# Antibody side chains against TusC

Our target was TusC, a sulfurtransferase complex subunit from Gammaproteobacteria.

Target sequence: MNTTTTPQDILILQRQAPYGSSIAREGLDFILTSAAYDQNLSVLFLTDGVFQLLTNQNSKAIGLKNHAGALEVLPLYDIENLYAVSEDLMERSINPSDILAGVNIINREQAKQLIEQHTKVIGF

Starting antibody Fv, numbered sequentially along each chain: VH: EVQLVQSGAEVKKPGESLKISCKGSGYTFTKYLIGWVRQMPGKGLEWMGIINPRNGVTRYSPSFQGQVTISADKSITTAYLQWSSLKASDTAMYYCARTRMTPLFFETDLWGQGTLVTVSS VL: DIVMTQTPLSSPVTLGQPASISCRSSQSLLWLSGVNDLSWLQQRPGQPPRLLIYEASNRYSGVPDRFSGSGAGTDFTLKISRVEAEDVGVYYCMQNLELPLTFGGGTKVEIK

Predicted structure:
Amino acid sequence: MNTTTTPQDILILQRQAPYGSSIAREGLDFILTSAAYDQNLSVLFLTDGVFQLLTNQNSKAIGLKNHAGALEVLPLYDIENLYAVSEDLMERSINPSDILAGVNIINREQAKQLIEQHTKVIGF
Amino acid sequence: EVQLVQSGAEVKKPGESLKISCKGSGYTFTKYLIGWVRQMPGKGLEWMGIINPRNGVTRYSPSFQGQVTISADKSITTAYLQWSSLKASDTAMYYCARTRMTPLFFETDLWGQGTLVTVSS
Amino acid sequence: DIVMTQTPLSSPVTLGQPASISCRSSQSLLWLSGVNDLSWLQQRPGQPPRLLIYEASNRYSGVPDRFSGSGAGTDFTLKISRVEAEDVGVYYCMQNLELPLTFGGGTKVEIK
Repeated sequence: MNTTTTPQDILILQRQAPYGSSIAREGLDFILTSAAYDQNLSVLFLTDGVFQLLTNQNSKAIGLKNHAGALEVLPLYDIENLYAVSEDLMERSINPSDILAGVNIINREQAKQLIEQHTKVIGF
Repeated sequence: EVQLVQSGAEVKKPGESLKISCKGSGYTFTKYLIGWVRQMPGKGLEWMGIINPRNGVTRYSPSFQGQVTISADKSITTAYLQWSSLKASDTAMYYCARTRMTPLFFETDLWGQGTLVTVSS
Repeated sequence: DIVMTQTPLSSPVTLGQPASISCRSSQSLLWLSGVNDLSWLQQRPGQPPRLLIYEASNRYSGVPDRFSGSGAGTDFTLKISRVEAEDVGVYYCMQNLELPLTFGGGTKVEIK
């Protein structure tokens, strides 16, 4: 039913670190694939997903550099509504100055409201 | 027919400005990225940068950041490459290239015919 | 930046004989989906580049079946099974995985 041309308001949850499993990368693949269908995408990084946002990675093994690079180019694909949960950053000792530029840092209550405002929420 | 048509050859002096164009036709212009590639005389290919014509977002190779400006006017399906002050070392052939978004990150499947820029005293 | 290294720099070939061009990347080009983000381009004398092979092994539309790509990860090969006069030109590998996009140095195929 994609002939309606009305963009769907989709929220993607990124909850996994970019290491140790393929789930974070699967979420990224979904985001990039969905951009081709003119979907209105927002991405919320929470729990261990906030580790995906670190700009100074020490390990260059496997797809780590590729994952970070793909996040940096999301605005090139019209995906600009990126959020991170401040409490999850704090609990993991991540300084906001060390994460991807352009990410909107929101608190846990705002994240709850963001989730409640979307009719389609897809978790990774 | 799906094609990228570039503006004609240019002969310039150092310090002059220049804006060259790349017009896409036969496809939905805003569904693809447009990249720019330099080929210096007798040399290989160098990627300069890319633009999404729909939103104007650009990304540059570090070697070209601050040296050129990439822009687009989606209303006339045209991308541009411009210099504010040309140098003799800018003498080269310049190609625009269409870049797909899905499922590949940056597959480049269509190339313009090239614009030769000659910068000499 | 991903460095692409191509060998040989020049490949003179007798008409009808095979040619083989190697490309190595400084990092794996394998995407999570199992796709290797490597393209092969052909640039005939006086012409713009054109896409021959995408995703390491898929021939682009209109490319003759004497062209084949193989390899994975960091090591890739373009083969021309029977070189024809129209195959003269410079061949480039190009990684499509991350910005900045980067090319190999080129391999000139010529008839000896």

Every structure and outcome here was predicted by computer, not measured.

## Trial 1: Heavy-chain N55Y

Let's begin in CDR-H2, with N55Y. Heavy-chain Asn55 hydrogen-bonded to the backbone of target Pro75 and to Asp78, against which it also rested.

The modelled interface deteriorated sharply, so the starting antibody remained our working design. No reliable pose emerged for the variant. Most likely, a long aromatic side chain could not reproduce the close polar contacts of a short amide.

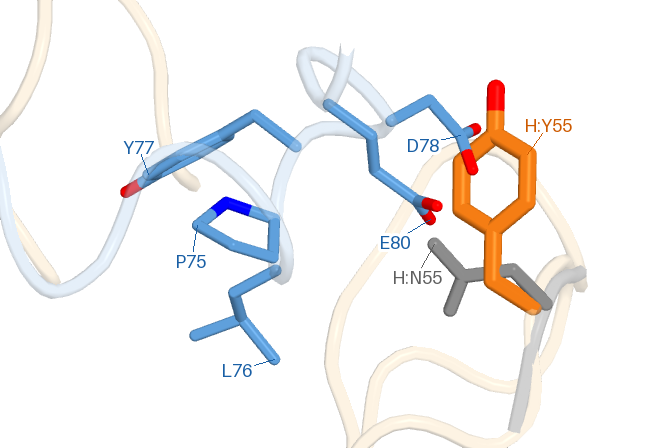
Heavy-chain N55Y laid onto the earlier pose, with the old side chain gray, the new one orange, and target residues including Pro75 and Asp78 blue. Each close-up shows one of several predicted models, with close polar atoms joined by dashes; the discussion ignores those that don't recur across predictions.

## Trial 2: Heavy-chain M101F

Over in CDR-H3, heavy-chain Met101 lay against target Tyr77. What happened when M101F put a ring there?

Predicted affinity hardly moved, and the swap was dropped. Phenylalanine met the same tyrosine, suggesting that either hydrophobic side chain served about equally well.

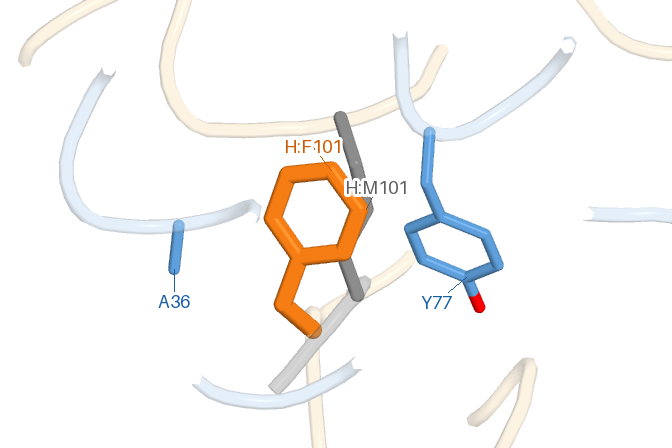
Heavy-chain M101F beside target Ala36 and Tyr77.

## Trial 3: Light-chain L99I

In CDR-L3, light-chain Leu99 touched target Val73, and L99I shifted the side chain's branch point.

Predicted binding was much the same, so leucine stayed. Isoleucine still reached Val73, while several heavy-chain contacts rearranged. This hydrophobic spot apparently accepted both shapes.

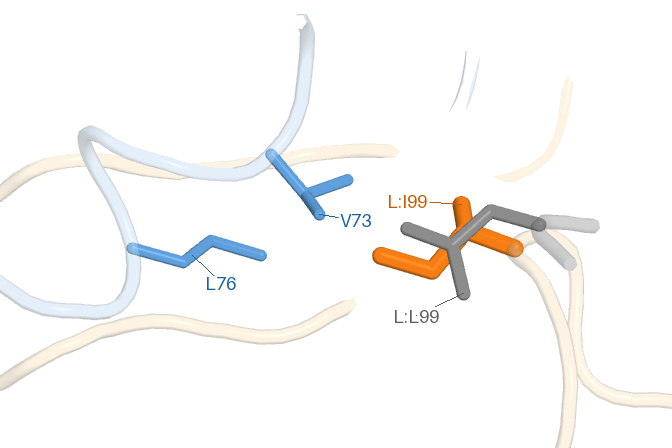
Light-chain L99I with target Val73 and Leu76.

## Trial 4: Heavy-chain R59Y

Now back to CDR-H2, for R59Y. Heavy-chain Arg59 donated a hydrogen bond to the backbone of Glu72, in a target helix.

This variant underperformed in silico and was set aside. Its placement on the target was too uncertain to give us new contacts. Perhaps a rigid tyrosine could not reach the backbone oxygen as flexible arginine had.

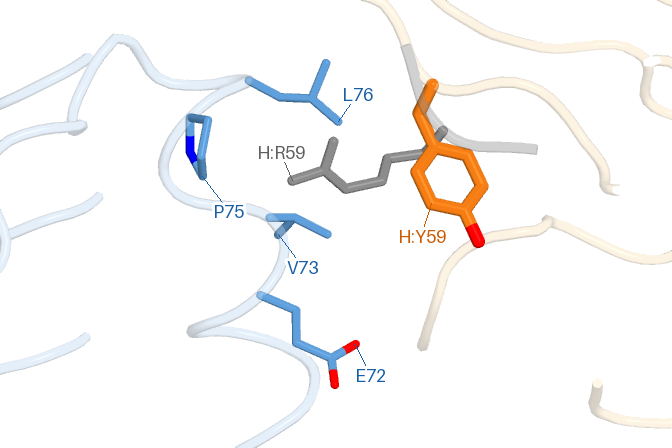
Heavy-chain R59Y near target Glu72, Val73, Pro75 and Leu76.

## Trial 5: Light-chain E98Q

Light-chain Glu98, in CDR-L3, formed a salt bridge with target Lys65. The swap E98Q removed the charge while preserving the size.

The two versions performed about equally in silico, and glutamate was retained. Glutamine lost the bridge and only grazed target Asn66. Salt bridges must compete with water, which may explain why this one seemed to add little.

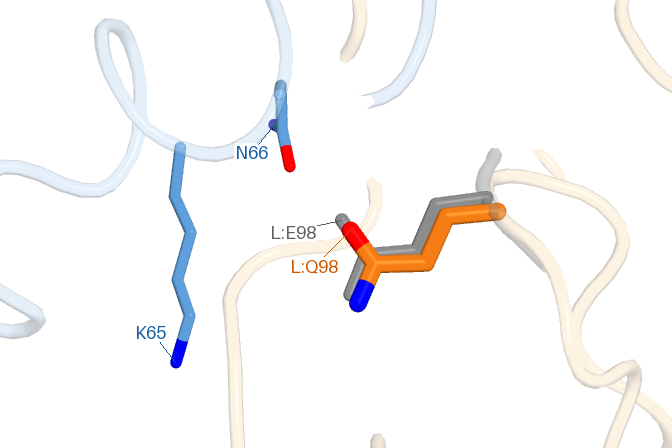
Light-chain E98Q alongside target Lys65 and Asn66.

## Trial 6: Light-chain Q27Y

That same target Lys65 was just within reach of light-chain Gln27, in CDR-L1. Here the swap was Q27Y.

Predicted affinity stayed level, so the working design kept glutamine. Notice that the tyrosine did settle against target Ile62 and Lys65. The contacts alone did not explain why that brought no benefit.

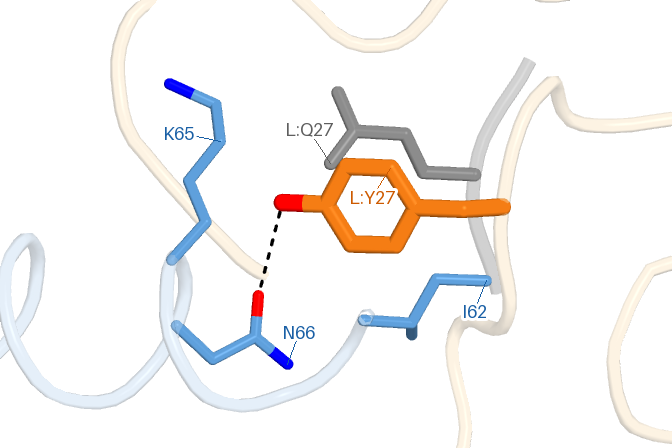
Light-chain Q27Y with target Ile62, Lys65 and Asn66.

## Trial 7: Light-chain W31Y

Further along CDR-L1, light-chain Trp31 leaned on target Leu28, and W31Y substituted a smaller aromatic group.

The modelled interface was about as good as before, and the swap was not adopted. Tyrosine merely brushed target Leu28 and Ala70, so close packing on Leu28 was probably dispensable.

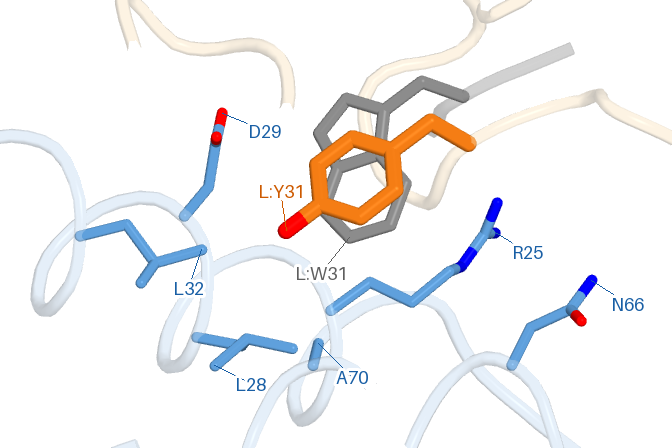
Light-chain W31Y among target residues including Leu28, Leu32 and Ala70.

## Trial 8: Heavy-chain N52F

Consider heavy-chain Asn52, in CDR-H2. It sat against target Leu76 and hydrogen-bonded to that residue's backbone. N52F exchanged its amide for a hydrophobic ring.

Predicted binding was far weaker, and asparagine stayed. With no dependable pose, we can only infer the cause: phenylalanine's side chain could not make the hydrogen bond, and may have been too bulky as well.

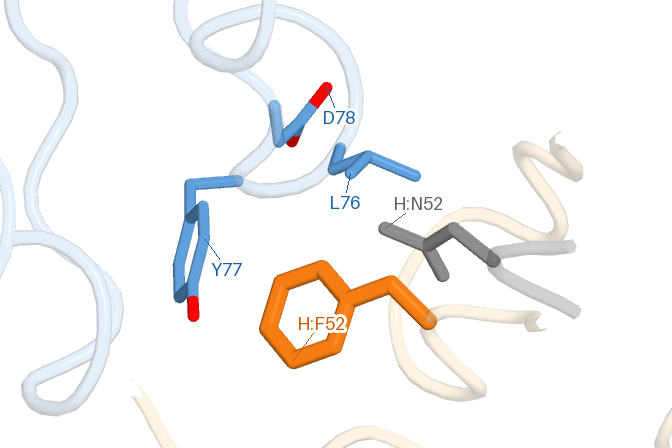
Heavy-chain N52F near target Leu76, Tyr77 and Asp78.

## Trial 9: Heavy-chain F105V

In CDR-H3, heavy-chain Phe105 rested on target Leu32. F105V cut it down to a short, branched side chain.

There was little change in predicted affinity, and the working design stood. Valine made no consistent contact with the target, which suggested that the ring's contact with Leu32 had contributed little.

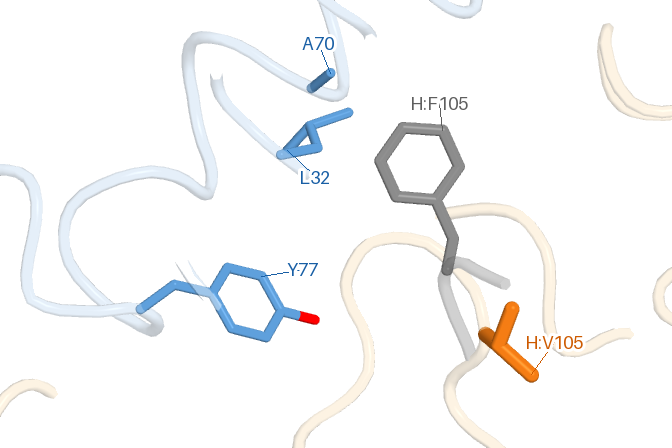
Heavy-chain F105V with target Leu32, Ala70 and Tyr77.

## Trial 10: Heavy-chain L33V

Heavy-chain Leu33, in CDR-H1, was among the residues gathered around target Leu76. L33V shortened it by a carbon.

In silico, this was roughly a tie, so leucine remained. Valine scarcely reached Leu76, while heavy-chain Arg59 picked up contact with it, and heavy-chain Asn52 and Asn55 gained hydrogen bonds to target Asp78 and Glu80, respectively. Those neighbors may have compensated.

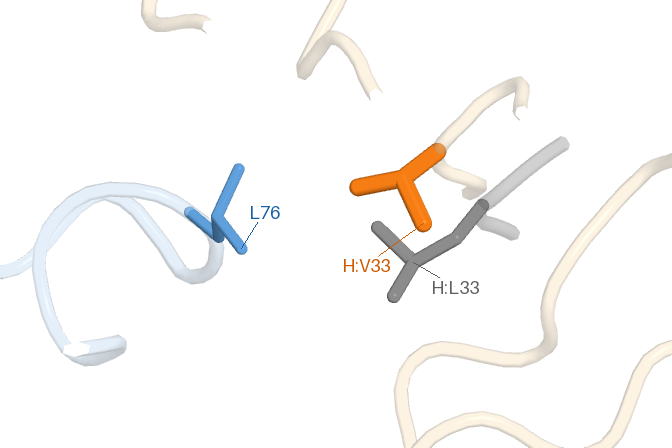
Heavy-chain L33V beside target Leu76.

## Trial 11: Heavy-chain N52T

Let's return to heavy-chain Asn52, with its packing and backbone hydrogen bond at target Leu76. This time the swap was N52T.

Predicted binding was essentially unchanged, and the swap was not carried forward. Threonine preserved both interactions. Set beside the phenylalanine result, this suggested that the position suited a small side chain able to hydrogen-bond.

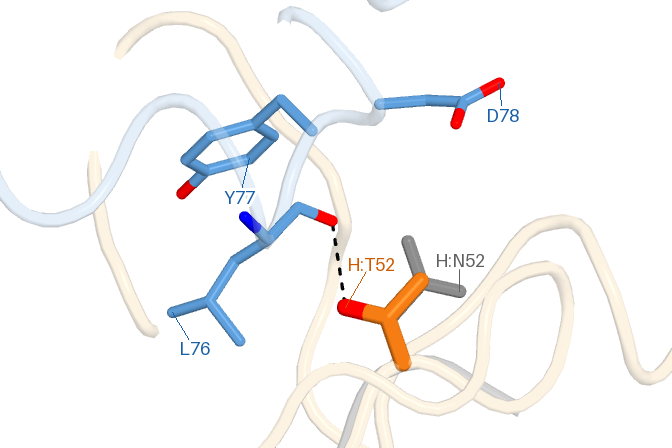
Heavy-chain N52T with target Leu76, Tyr77 and Asp78.

## Trial 12: Heavy-chain M101K

Recall that heavy-chain Met101 lay against target Tyr77. M101K offered another flexible side chain, with a positive tip.

Predicted affinity increased greatly, and this variant became the working design. Lysine formed a salt bridge with Asp78, in a target loop. Nearby, heavy-chain Asn52 gained hydrogen bonds to target Asp78 and the Pro75 backbone, while heavy-chain Asn55 traded Asp78 for Glu80.

Since phenylalanine at this position had made no real difference, the likely advantage was a positive charge facing an acidic residue, perhaps helped by the reorganized hydrogen bonds.

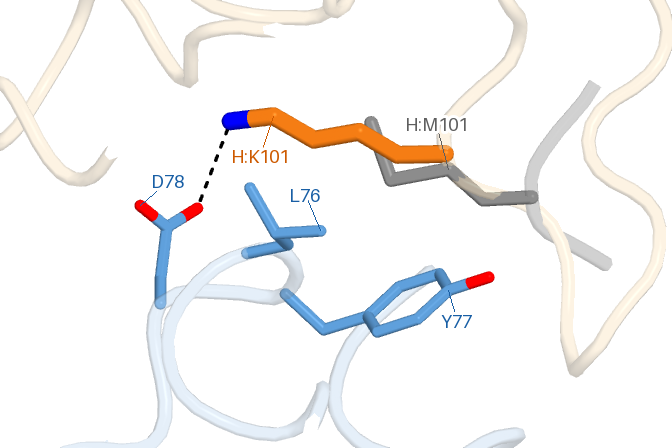
Heavy-chain M101K with target Leu76, Tyr77 and Asp78.

## Trial 13: Heavy-chain F106L

In that new working design, heavy-chain Phe106 of CDR-H3 touched target Val73, Leu76 and Tyr77. F106L made it smaller but still hydrophobic.

The modelled interface improved, and the swap joined M101K in the working design. Leucine itself kept only the Tyr77 contact. However, heavy-chain Phe105 now met target Val73 and hydrogen-bonded to Tyr77 through its own backbone, while heavy-chain Pro103 moved from target Leu32 to Ala36.

The smaller residue plausibly let the loop settle more favorably, outweighing contacts lost elsewhere with target Pro75 and Leu76.

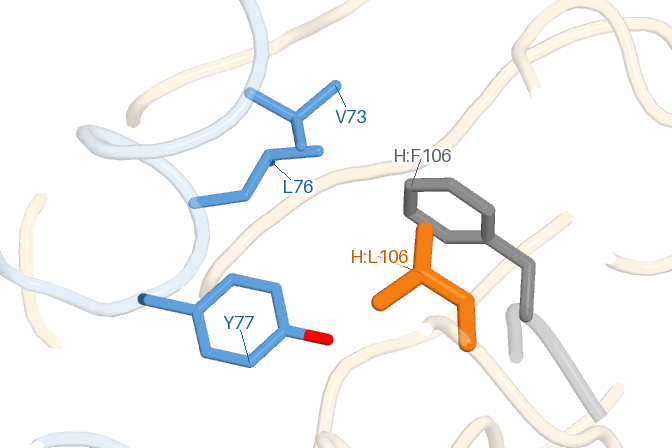
Heavy-chain F106L beside target Val73, Leu76 and Tyr77.

## Trial 14: Heavy-chain N52R

By now, heavy-chain Asn52 hydrogen-bonded to target Asp78 as well as engaging Leu76. N52R placed another positive charge near that aspartate.

The variant underperformed badly in silico and was discarded. Arginine kept the Leu76 interactions and did form a salt bridge with Asp78. But heavy-chain Lys101 lost its own bridge there, turning to target Asp38 and the Ala35 backbone. The large newcomer probably displaced a better-placed partner, consistent with this position favoring small polar residues.

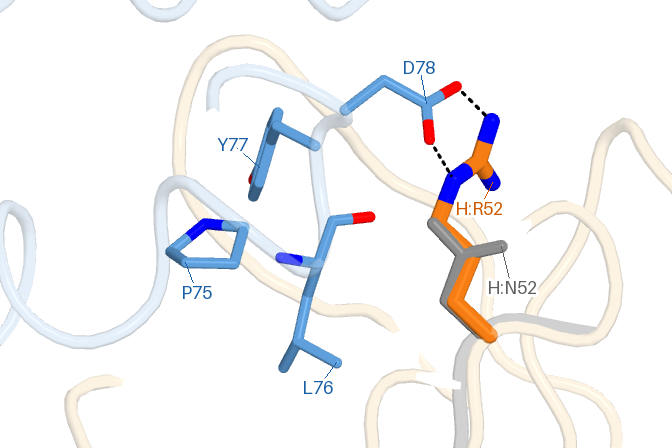
Heavy-chain N52R with target Pro75, Leu76, Tyr77 and Asp78.

## What this target wants from a binder

The best design carried heavy-chain M101K and F106L. Its interface was modelled with confidence, and its predicted binding was far stronger than the starting antibody's.

Final sequence: VH: EVQLVQSGAEVKKPGESLKISCKGSGYTFTKYLIGWVRQMPGKGLEWMGIINPRNGVTRYSPSFQGQVTISADKSITTAYLQWSSLKASDTAMYYCARTRKTPLFLETDLWGQGTLVTVSS VL: DIVMTQTPLSSPVTLGQPASISCRSSQSLLWLSGVNDLSWLQQRPGQPPRLLIYEASNRYSGVPDRFSGSGAGTDFTLKISRVEAEDVGVYYCMQNLELPLTFGGGTKVEIK

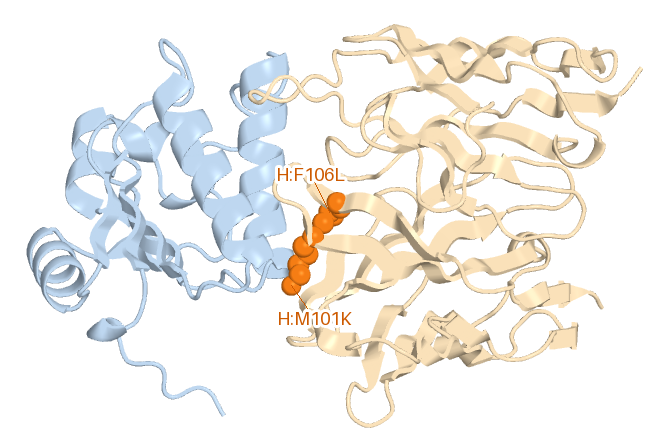
The whole final complex, with TusC pale blue, the antibody pale orange, and the heavy-chain M101K and F106L side chains as orange spheres.

So what should you take away? The predictions centered on the target's stretch from Glu72 to Asp78. In CDR-H3, they favored lysine at heavy-chain 101, paired with Asp78, and leucine over phenylalanine at heavy-chain 106, against Tyr77.

In CDR-H2, they favored hydrogen bonds to the target's backbone, from asparagine or threonine at heavy-chain 52, asparagine at 55 and arginine at 59. Heavy-chain Ile50 and Val57 added hydrophobic contact with Leu76, and heavy-chain Lys31 and Arg54 paired with target Asp38 and Asp78, though none of these was varied.

The light-chain positions tested were tolerant, as were heavy-chain 33 and 105 in the starting design. What the predictions argued against was an aromatic ring in place of those CDR-H2 hydrogen-bond donors, or an added charge that pushed heavy-chain Lys101 away from target Asp78.